The target was a DUF1048 domain-containing protein from Actinomycetes.

Target sequence: MFVTDMIEQKKHFKRYKARKEQLPKPYRKVMDAVERYFWNFASAKGDSVLRLLDDTLDLMEQAAADSTAIRDIVGDDPVEFAEELMRNYPETLWIDKERERLTKTINGIAGDHDDRGPAAR

Starting nanobody (VHH), numbered sequentially along the chain: QVQLVESGGGLVQAGGSLRLSCAASGFISNVFATRWYRQAPGKEREWVAAIMSGSGNTYYADSVKGRFTISRDNAKNTVYLQMNSLKPEDTAVYYCNVNGRRPGRGLYDYWGQGTQVTVSA

Predicted starting complex, target first:
Amino acid sequence: MFVTDMIEQKKHFKRYKARKEQLPKPYRKVMDAVERYFWNFASAKGDSVLRLLDDTLDLMEQAAADSTAIRDIVGDDPVEFAEELMRNYPETLWIDKERERLTKTINGIAGDHDDRGPAAR
Amino acid sequence: QVQLVESGGGLVQAGGSLRLSCAASGFISNVFATRWYRQAPGKEREWVAAIMSGSGNTYYADSVKGRFTISRDNAKNTVYLQMNSLKPEDTAVYYCNVNGRRPGRGLYDYWGQGTQVTVSA
Repeated sequence: MFVTDMIEQKKHFKRYKARKEQLPKPYRKVMDAVERYFWNFASAKGDSVLRLLDDTLDLMEQAAADSTAIRDIVGDDPVEFAEELMRNYPETLWIDKERERLTKTINGIAGDHDDRGPAAR
Repeated sequence: QVQLVESGGGLVQAGGSLRLSCAASGFISNVFATRWYRQAPGKEREWVAAIMSGSGNTYYADSVKGRFTISRDNAKNTVYLQMNSLKPEDTAVYYCNVNGRRPGRGLYDYWGQGTQVTVSA
């Protein structure tokens, strides 16, 4: 259904960068920071990151057009904001599996006691 | 206050089909993605499928690829999960999840109460 090739991905990324440069500076700096965070979790399939970047940029453009304060866009936890965006893309879901593995491992070690109700989070 | 209402669950024989619907009571103006999760008795909730509101891209868990299709009817503001070739292991409560921007609050997850799907052998 999607017809995607390397030429179109390169054109798309150039358009993304040009759009990002049009953001007012405070919003652009937020976008830069979130983009840097995304790259730490990028899969080998780069087009999933490009889709994530496009959709996040759409959010920032709308917020800038509405003059929404940065804190009101991002909320109280910027890491959670970025990770909530990533959770919408299954290529990034492996991080949730690793988080679950870590949680279960530690709870198993720490919960040798009668603690049988690990809080779901 | 937004509430999500799932419908379309029920009892079906293995090999059969069901279509789940997810509709919001109340308005969510900036939906980023709509997702389906499921939870079988005694098991952890697992992600099933997602559709991105911007790109329209769809994603599926490996266990349902080729059998389930997520779609959106923009005119009805409703997201569907078409489930074909159902297996007993698909038996679960299915939850709709909407991830969207709440003005002033960052991204927020809205959850439905779930609809039961039971697949008999």

All structures and binding changes here came from computer prediction, not from lab measurements.

## Gly54Arg/Asn99Gln

The first variant paired Gly54Arg in the binder's CDR2 with Asn99Gln in CDR3, and it gave a predicted gain in binding. Gly54 had made no consistent contact, whereas the arginine lay against the target's Asp58 and formed a salt bridge with it. Asn99 had hydrogen bonded to the target's Glu84 and Asn88. Glutamine, which carries the same amide on a longer arm, kept the bond to Asn88 and bonded to the backbone of Glu84.

Binder residues Phe32 and Ala33 meanwhile stopped packing against Asn88. The new charge pair and the longer amide were each plausible contributors, but neither swap was tested alone. Both were carried forward in the incumbent, the best design so far.

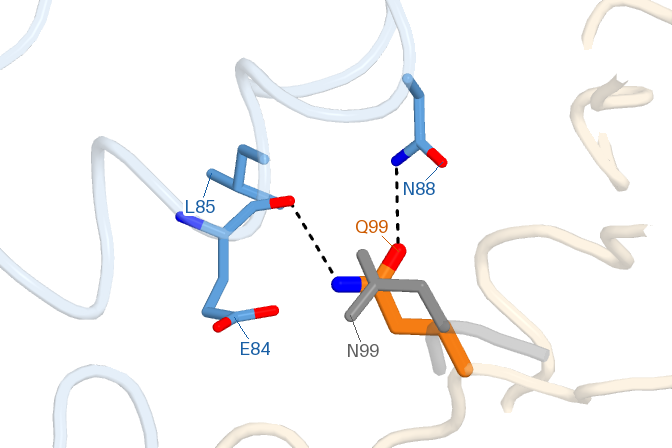
Asn99Gln near target residues Glu84, Leu85 and Asn88, with the old side chain in gray, the new one in orange and the target's residues in blue. Throughout, dashed lines are the polar contacts of just the one model drawn; the text counts only contacts that most of the models share.

## Gly104Ser

Gly104Ser, in CDR3, left computed binding essentially unchanged. The glycine had only grazed the target's Asp72, and the serine did the same. There seemed to be room for a small polar side chain, but its hydroxyl added no evident interaction. The incumbent kept Gly104.

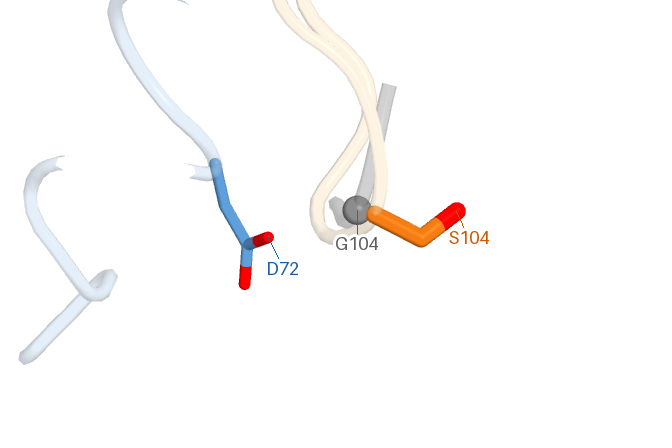
Gly104Ser beside the target's Asp72.

## Leu107Ile

With Leu107Ile, also in CDR3, computed binding fell sharply. Leu107 had rested on Phe81 and Leu85, a hydrophobic patch on a target helix, while the isoleucine variant could not be placed on the target with confidence. The two side chains are isomers, but isoleucine branches closer to the backbone. The patch therefore probably called for leucine's shape as well as its hydrophobicity, and leucine stayed.

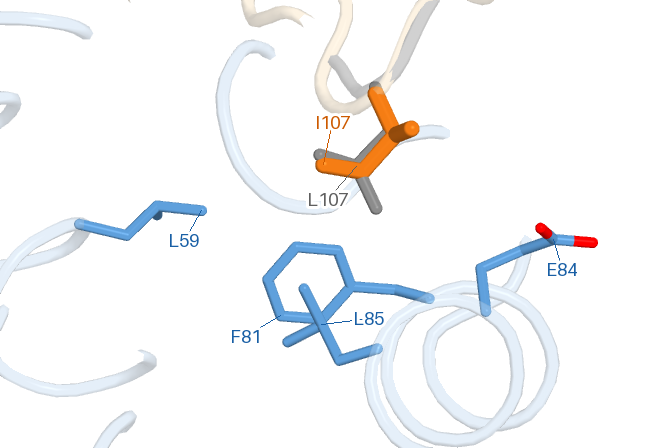
Leu107Ile, with the variant laid onto the earlier design's pose, near target residues Leu59, Phe81, Glu84 and Leu85.

## Gln99His

Gln99His in CDR3 produced a large predicted loss. The glutamine had hydrogen bonded to the target's Asn88 and Glu84 backbone, and with histidine no reliable binding arrangement emerged. Histidine can also donate and accept hydrogen bonds, but its rigid ring may have been unable to present them where a flexible amide could. Gln99 was retained.

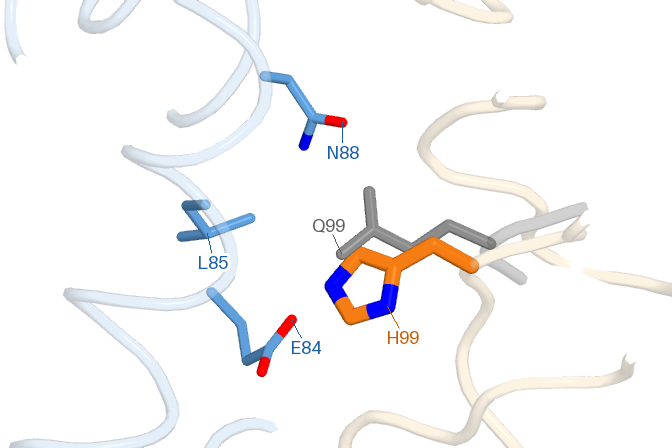
Gln99His with target residues Glu84, Leu85 and Asn88.

## Ala50Lys

Swapping Ala50 in CDR2 for lysine, Ala50Lys, sent computed binding far down. The alanine had made only light contact with the target's Asn88, and the variant's position on the target was uncertain. A long, charged side chain may have been hard to fit so near the target surface, or costly to shield from water. The swap was dropped.

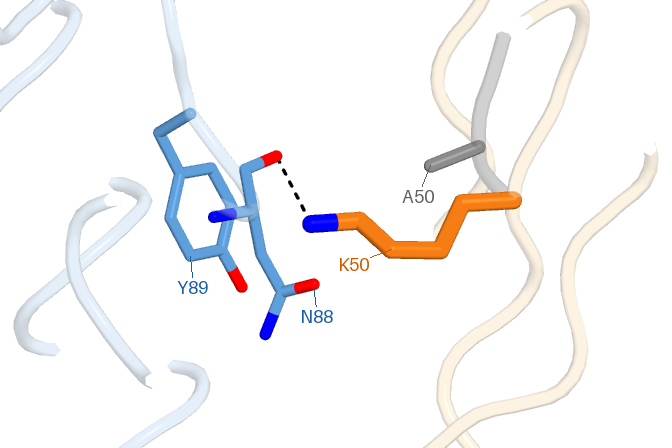
Ala50Lys near the target's Asn88 and Tyr89.

## Gly100Ala

Computed binding went up with Gly100Ala in CDR3. Neither residue held a steady contact with the target, so the contacts did not explain the gain. Alanine restricts the backbone more than glycine does, and it may have steadied the loop right beside the binder's Gln99. This variant became the incumbent.

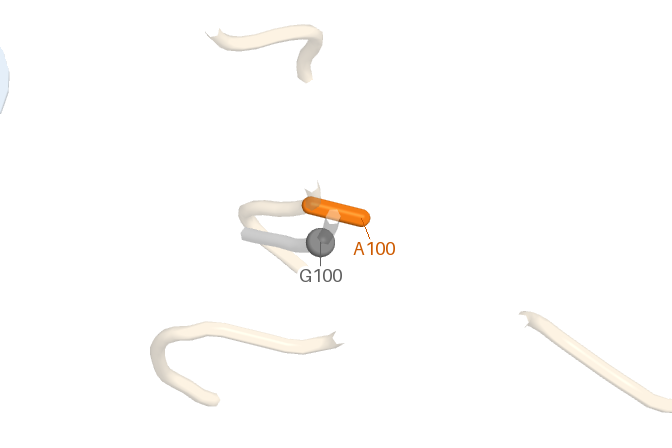
Gly100Ala, with no target residue close enough to be drawn.

## Gly106Leu

The CDR3 swap Gly106Leu led to a steep predicted loss. Gly106 had skimmed the target's Asp72, Ile73, Val74 and Gly75. The leucine instead packed against the target's Phe81, and the binder's Leu107 lost its own contact with that ring. The hydrogen bonds from binder Gln99 to the Glu84 backbone and from the binder's Gly104 backbone to Asp72 also disappeared.

The added bulk seems to have displaced the loop, trading established interactions for a hydrophobic contact that a neighbor had already supplied. Glycine remained in the incumbent.

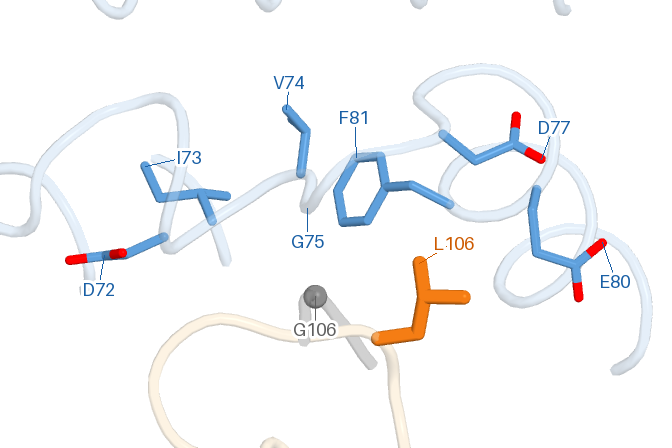
Gly106Leu among target residues Asp72, Ile73, Val74, Gly75, Asp77, Glu80 and Phe81.

## Phe32Tyr

In CDR1, Phe32Tyr lowered computed binding. Tyrosine packed against the same target residues as phenylalanine, Asp55, Leu59 and Leu85, and the binder's Arg101 even gained a hydrogen bond to the target's Thr68. The contacts thus gave no clear reason for the loss. One possibility was that the extra hydroxyl sat poorly in a site lined partly by leucines. Phe32 was kept.

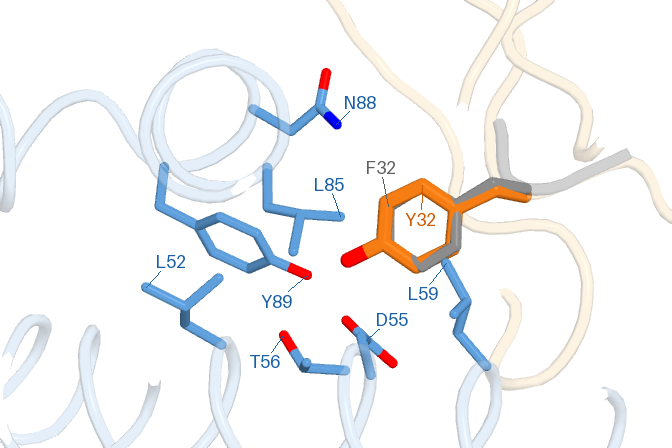
Phe32Tyr with target residues Leu52, Asp55, Thr56, Leu59, Leu85, Asn88 and Tyr89.

## Gln99Asp/Gly106Trp

Two CDR3 swaps, Gln99Asp/Gly106Trp, together caused a large predicted loss. No dependable complex was modelled to replace the one in which Gln99 bonded to the target's Glu84 backbone and Asn88, and Gly106 brushed the stretch from Asp72 to Gly75.

Charged aspartate cannot donate a hydrogen bond and would have brought negative charge near Glu84. Tryptophan added even more bulk than leucine had at position 106. Either could have been responsible, and neither was kept.

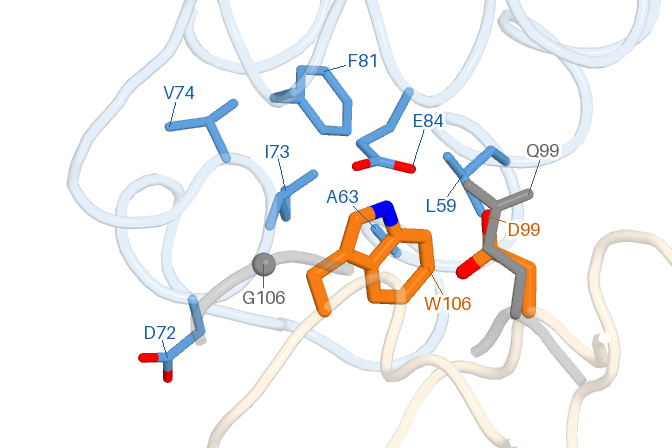
Gln99Asp/Gly106Trp near target residues Leu59, Ala63, Asp72, Ile73, Val74, Phe81 and Glu84.

## Arg35Tyr/Gln99Ala

Computed binding dropped heavily when Arg35Tyr in CDR1 was combined with Gln99Ala in CDR3. Both original side chains had hydrogen bonded to the target's Asn88, and Gln99 also to the Glu84 backbone. The variant had no well-defined placement on the target. Alanine removed the amide, and tyrosine introduced a stiff ring that may have crowded the site, but their effects could not be separated. The incumbent stood.

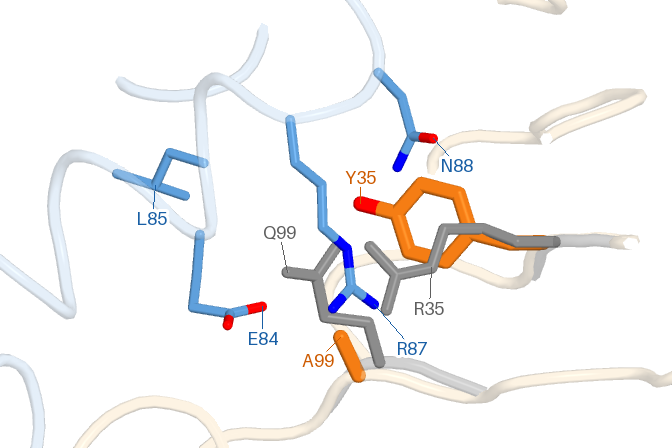
Arg35Tyr/Gln99Ala with target residues Glu84, Leu85, Arg87 and Asn88.

## Phe32Ile

Phe32Ile in CDR1 registered a predicted loss. Phenylalanine had spanned the target's Asp55, Leu59 and Leu85, but isoleucine reached only Leu59. The binder's Arg101 also gave up its packing on Leu59, while gaining a hydrogen bond to the target's Thr68. The smaller, branched side chain probably underfilled a space suited to a flat ring, and it was not adopted.

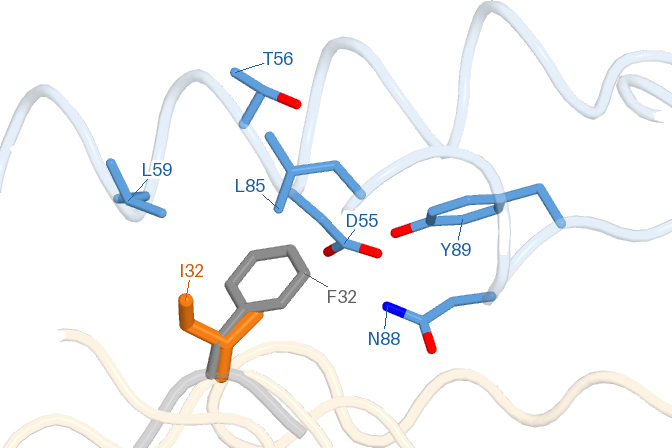
Phe32Ile near target residues Asp55, Thr56, Leu59, Leu85, Asn88 and Tyr89.

## Arg35Pro

Arg35Pro in CDR1 brought a large predicted gain. The arginine's hydrogen bond to the target's Asn88 was gone, and proline touched that residue only lightly. However, the binder's framework residue Trp47 now hydrogen bonded to Asn88, and its Tyr59 packed against the target's Asp55. Less favorably, binder Ser55 lost a hydrogen bond to Asp55, and binder Asp62 came near the like-charged Glu91 of the target.

The benefit was probably indirect: a compact residue may have let its neighbors settle more closely around Asn88. That reading was compatible with the loss seen in the variant carrying the bulky Tyr35, though a change in backbone shape could also have contributed. The proline variant took over as the incumbent.

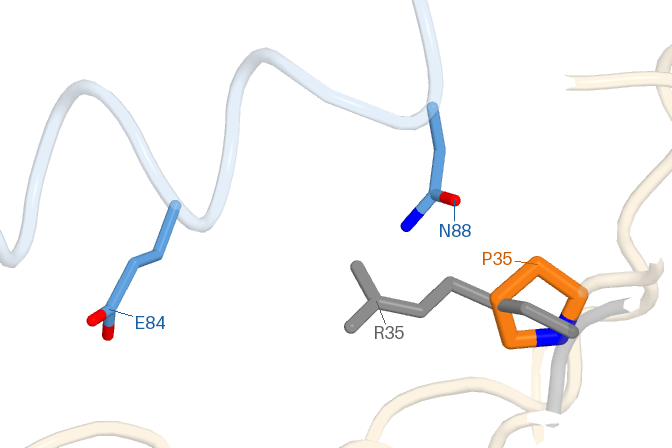
Arg35Pro beside the target's Glu84 and Asn88.

## Phe32Ile with Pro35

Phe32Ile was tried again on the new incumbent, and this time the predicted loss was large. Isoleucine once more held only the target's Leu59, giving up Asp55 and Leu85. The binder's Met52 came off the target's Asn88, and its Arg101 moved from Leu59 and Ala63 to Ile73.

New hydrogen bonds from binder Ser55 and Asn57 to the target's Asp55 did not compensate. The repeated result suggested that the phenyl ring supported the surrounding packing as well as its own, and Phe32 stayed.

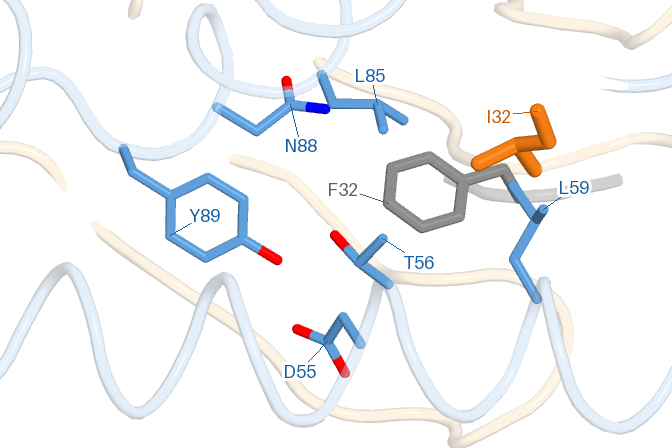
Phe32Ile with target residues Asp55, Thr56, Leu59, Leu85, Asn88 and Tyr89.

## Gln99Leu

Computed binding went down with Gln99Leu in CDR3. Leucine is close to glutamine in size but has no polar group, so the hydrogen bonds to the target's Glu84 backbone and Asn88 gave way to faint contact with Glu84, Arg87 and Asn88. The binder's Asn97 also lost its bond to Arg87, and its Tyr59 no longer packed on Asp55.

Elsewhere, binder Pro35 packed on Asn88, Met52 packed on the target's Tyr89, and Ser55 regained its bond to Asp55. These gains apparently could not replace the amide at a polar site, so the incumbent kept Gln99.

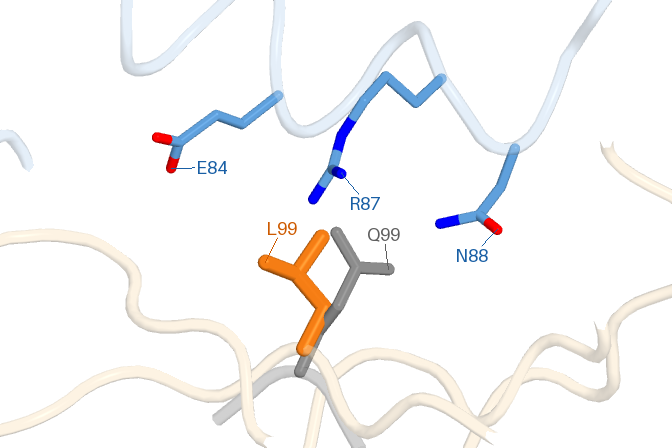
Gln99Leu near target residues Glu84, Arg87 and Asn88.

## Met52His

For Met52His in CDR2, the outcome was a large predicted loss. Methionine had packed against the target's Asp55 and Asn88. Histidine kept Asp55 but left Asn88 for the target's Tyr89, where it both packed and hydrogen bonded. The binder's Ser55 gained a bond to Asp55, while its Tyr59 lost packing there. A flexible, nonpolar chain presumably fitted this space better than a polar ring, despite the new hydrogen bonds. Met52 was retained.

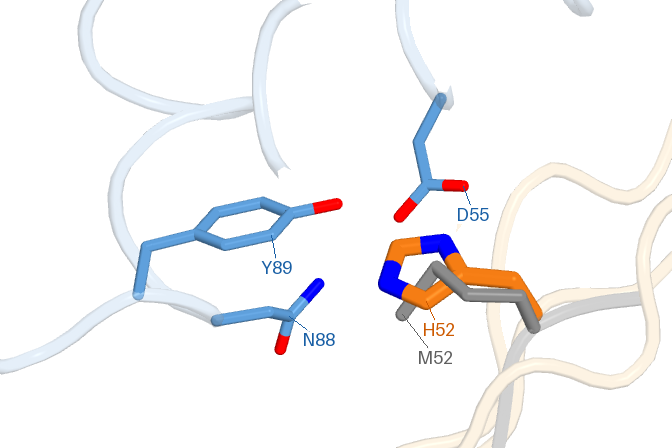
Met52His with target residues Asp55, Asn88 and Tyr89.

## Best design and target preferences

The best design overall carried Arg35Pro/Gly54Arg/Asn99Gln/Gly100Ala. Its computed binding was far above that of the starting nanobody, and its interface was predicted with confidence.

Final sequence: QVQLVESGGGLVQAGGSLRLSCAASGFISNVFATPWYRQAPGKEREWVAAIMSRSGNTYYADSVKGRFTISRDNAKNTVYLQMNSLKPEDTAVYYCNVQARRPGRGLYDYWGQGTQVTVSA

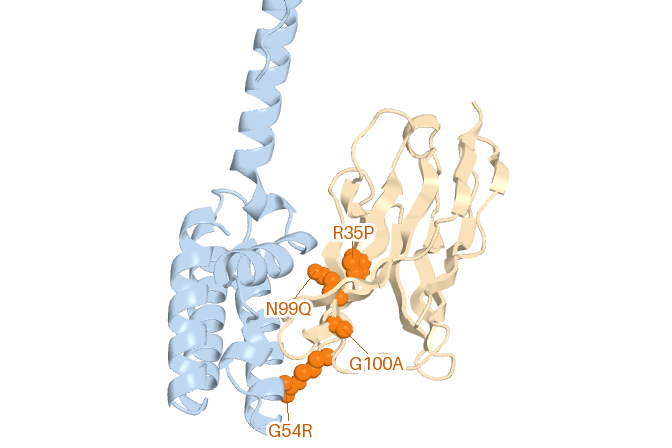
The whole final complex, with the target in pale blue, the binder in pale orange and the side chains that differ from the start as orange spheres.

The predictions favored closely fitted nonpolar side chains against the target's helices: phenylalanine at binder position 32 over Asp55, Leu59 and Leu85, leucine at 107 over Phe81, Glu84 and Leu85, and methionine at 52 against Asp55 and Asn88. Around the target's Asn88, they favored an amide at binder position 99 and compact residues at 35 and 50, with Trp47 supplying a hydrogen bond. Alanine was preferred to glycine at 100, and glycine to bulk at 106, while 104 tolerated serine.

Other contacts completed the modelled interface, although they were not tested individually. The binder's Arg54 packed on the target's Asp58 and Gln62, Tyr59 on Arg51, Asp55 and Tyr89, and Arg101 on Leu59 and Ala63. Binder Pro103 and the Gly104 backbone held the target's Asp72, while Asn97 and Asp109 engaged its Arg87.

The predictions argued against even conservative swaps at binder positions 32 and 107, lysine at 50, histidine at 52, large side chains at 106, and giving up the amide at 99. An extra hydrogen bond or hydrophobic contact was no reason to accept a swap that disturbed the fit of its neighbors.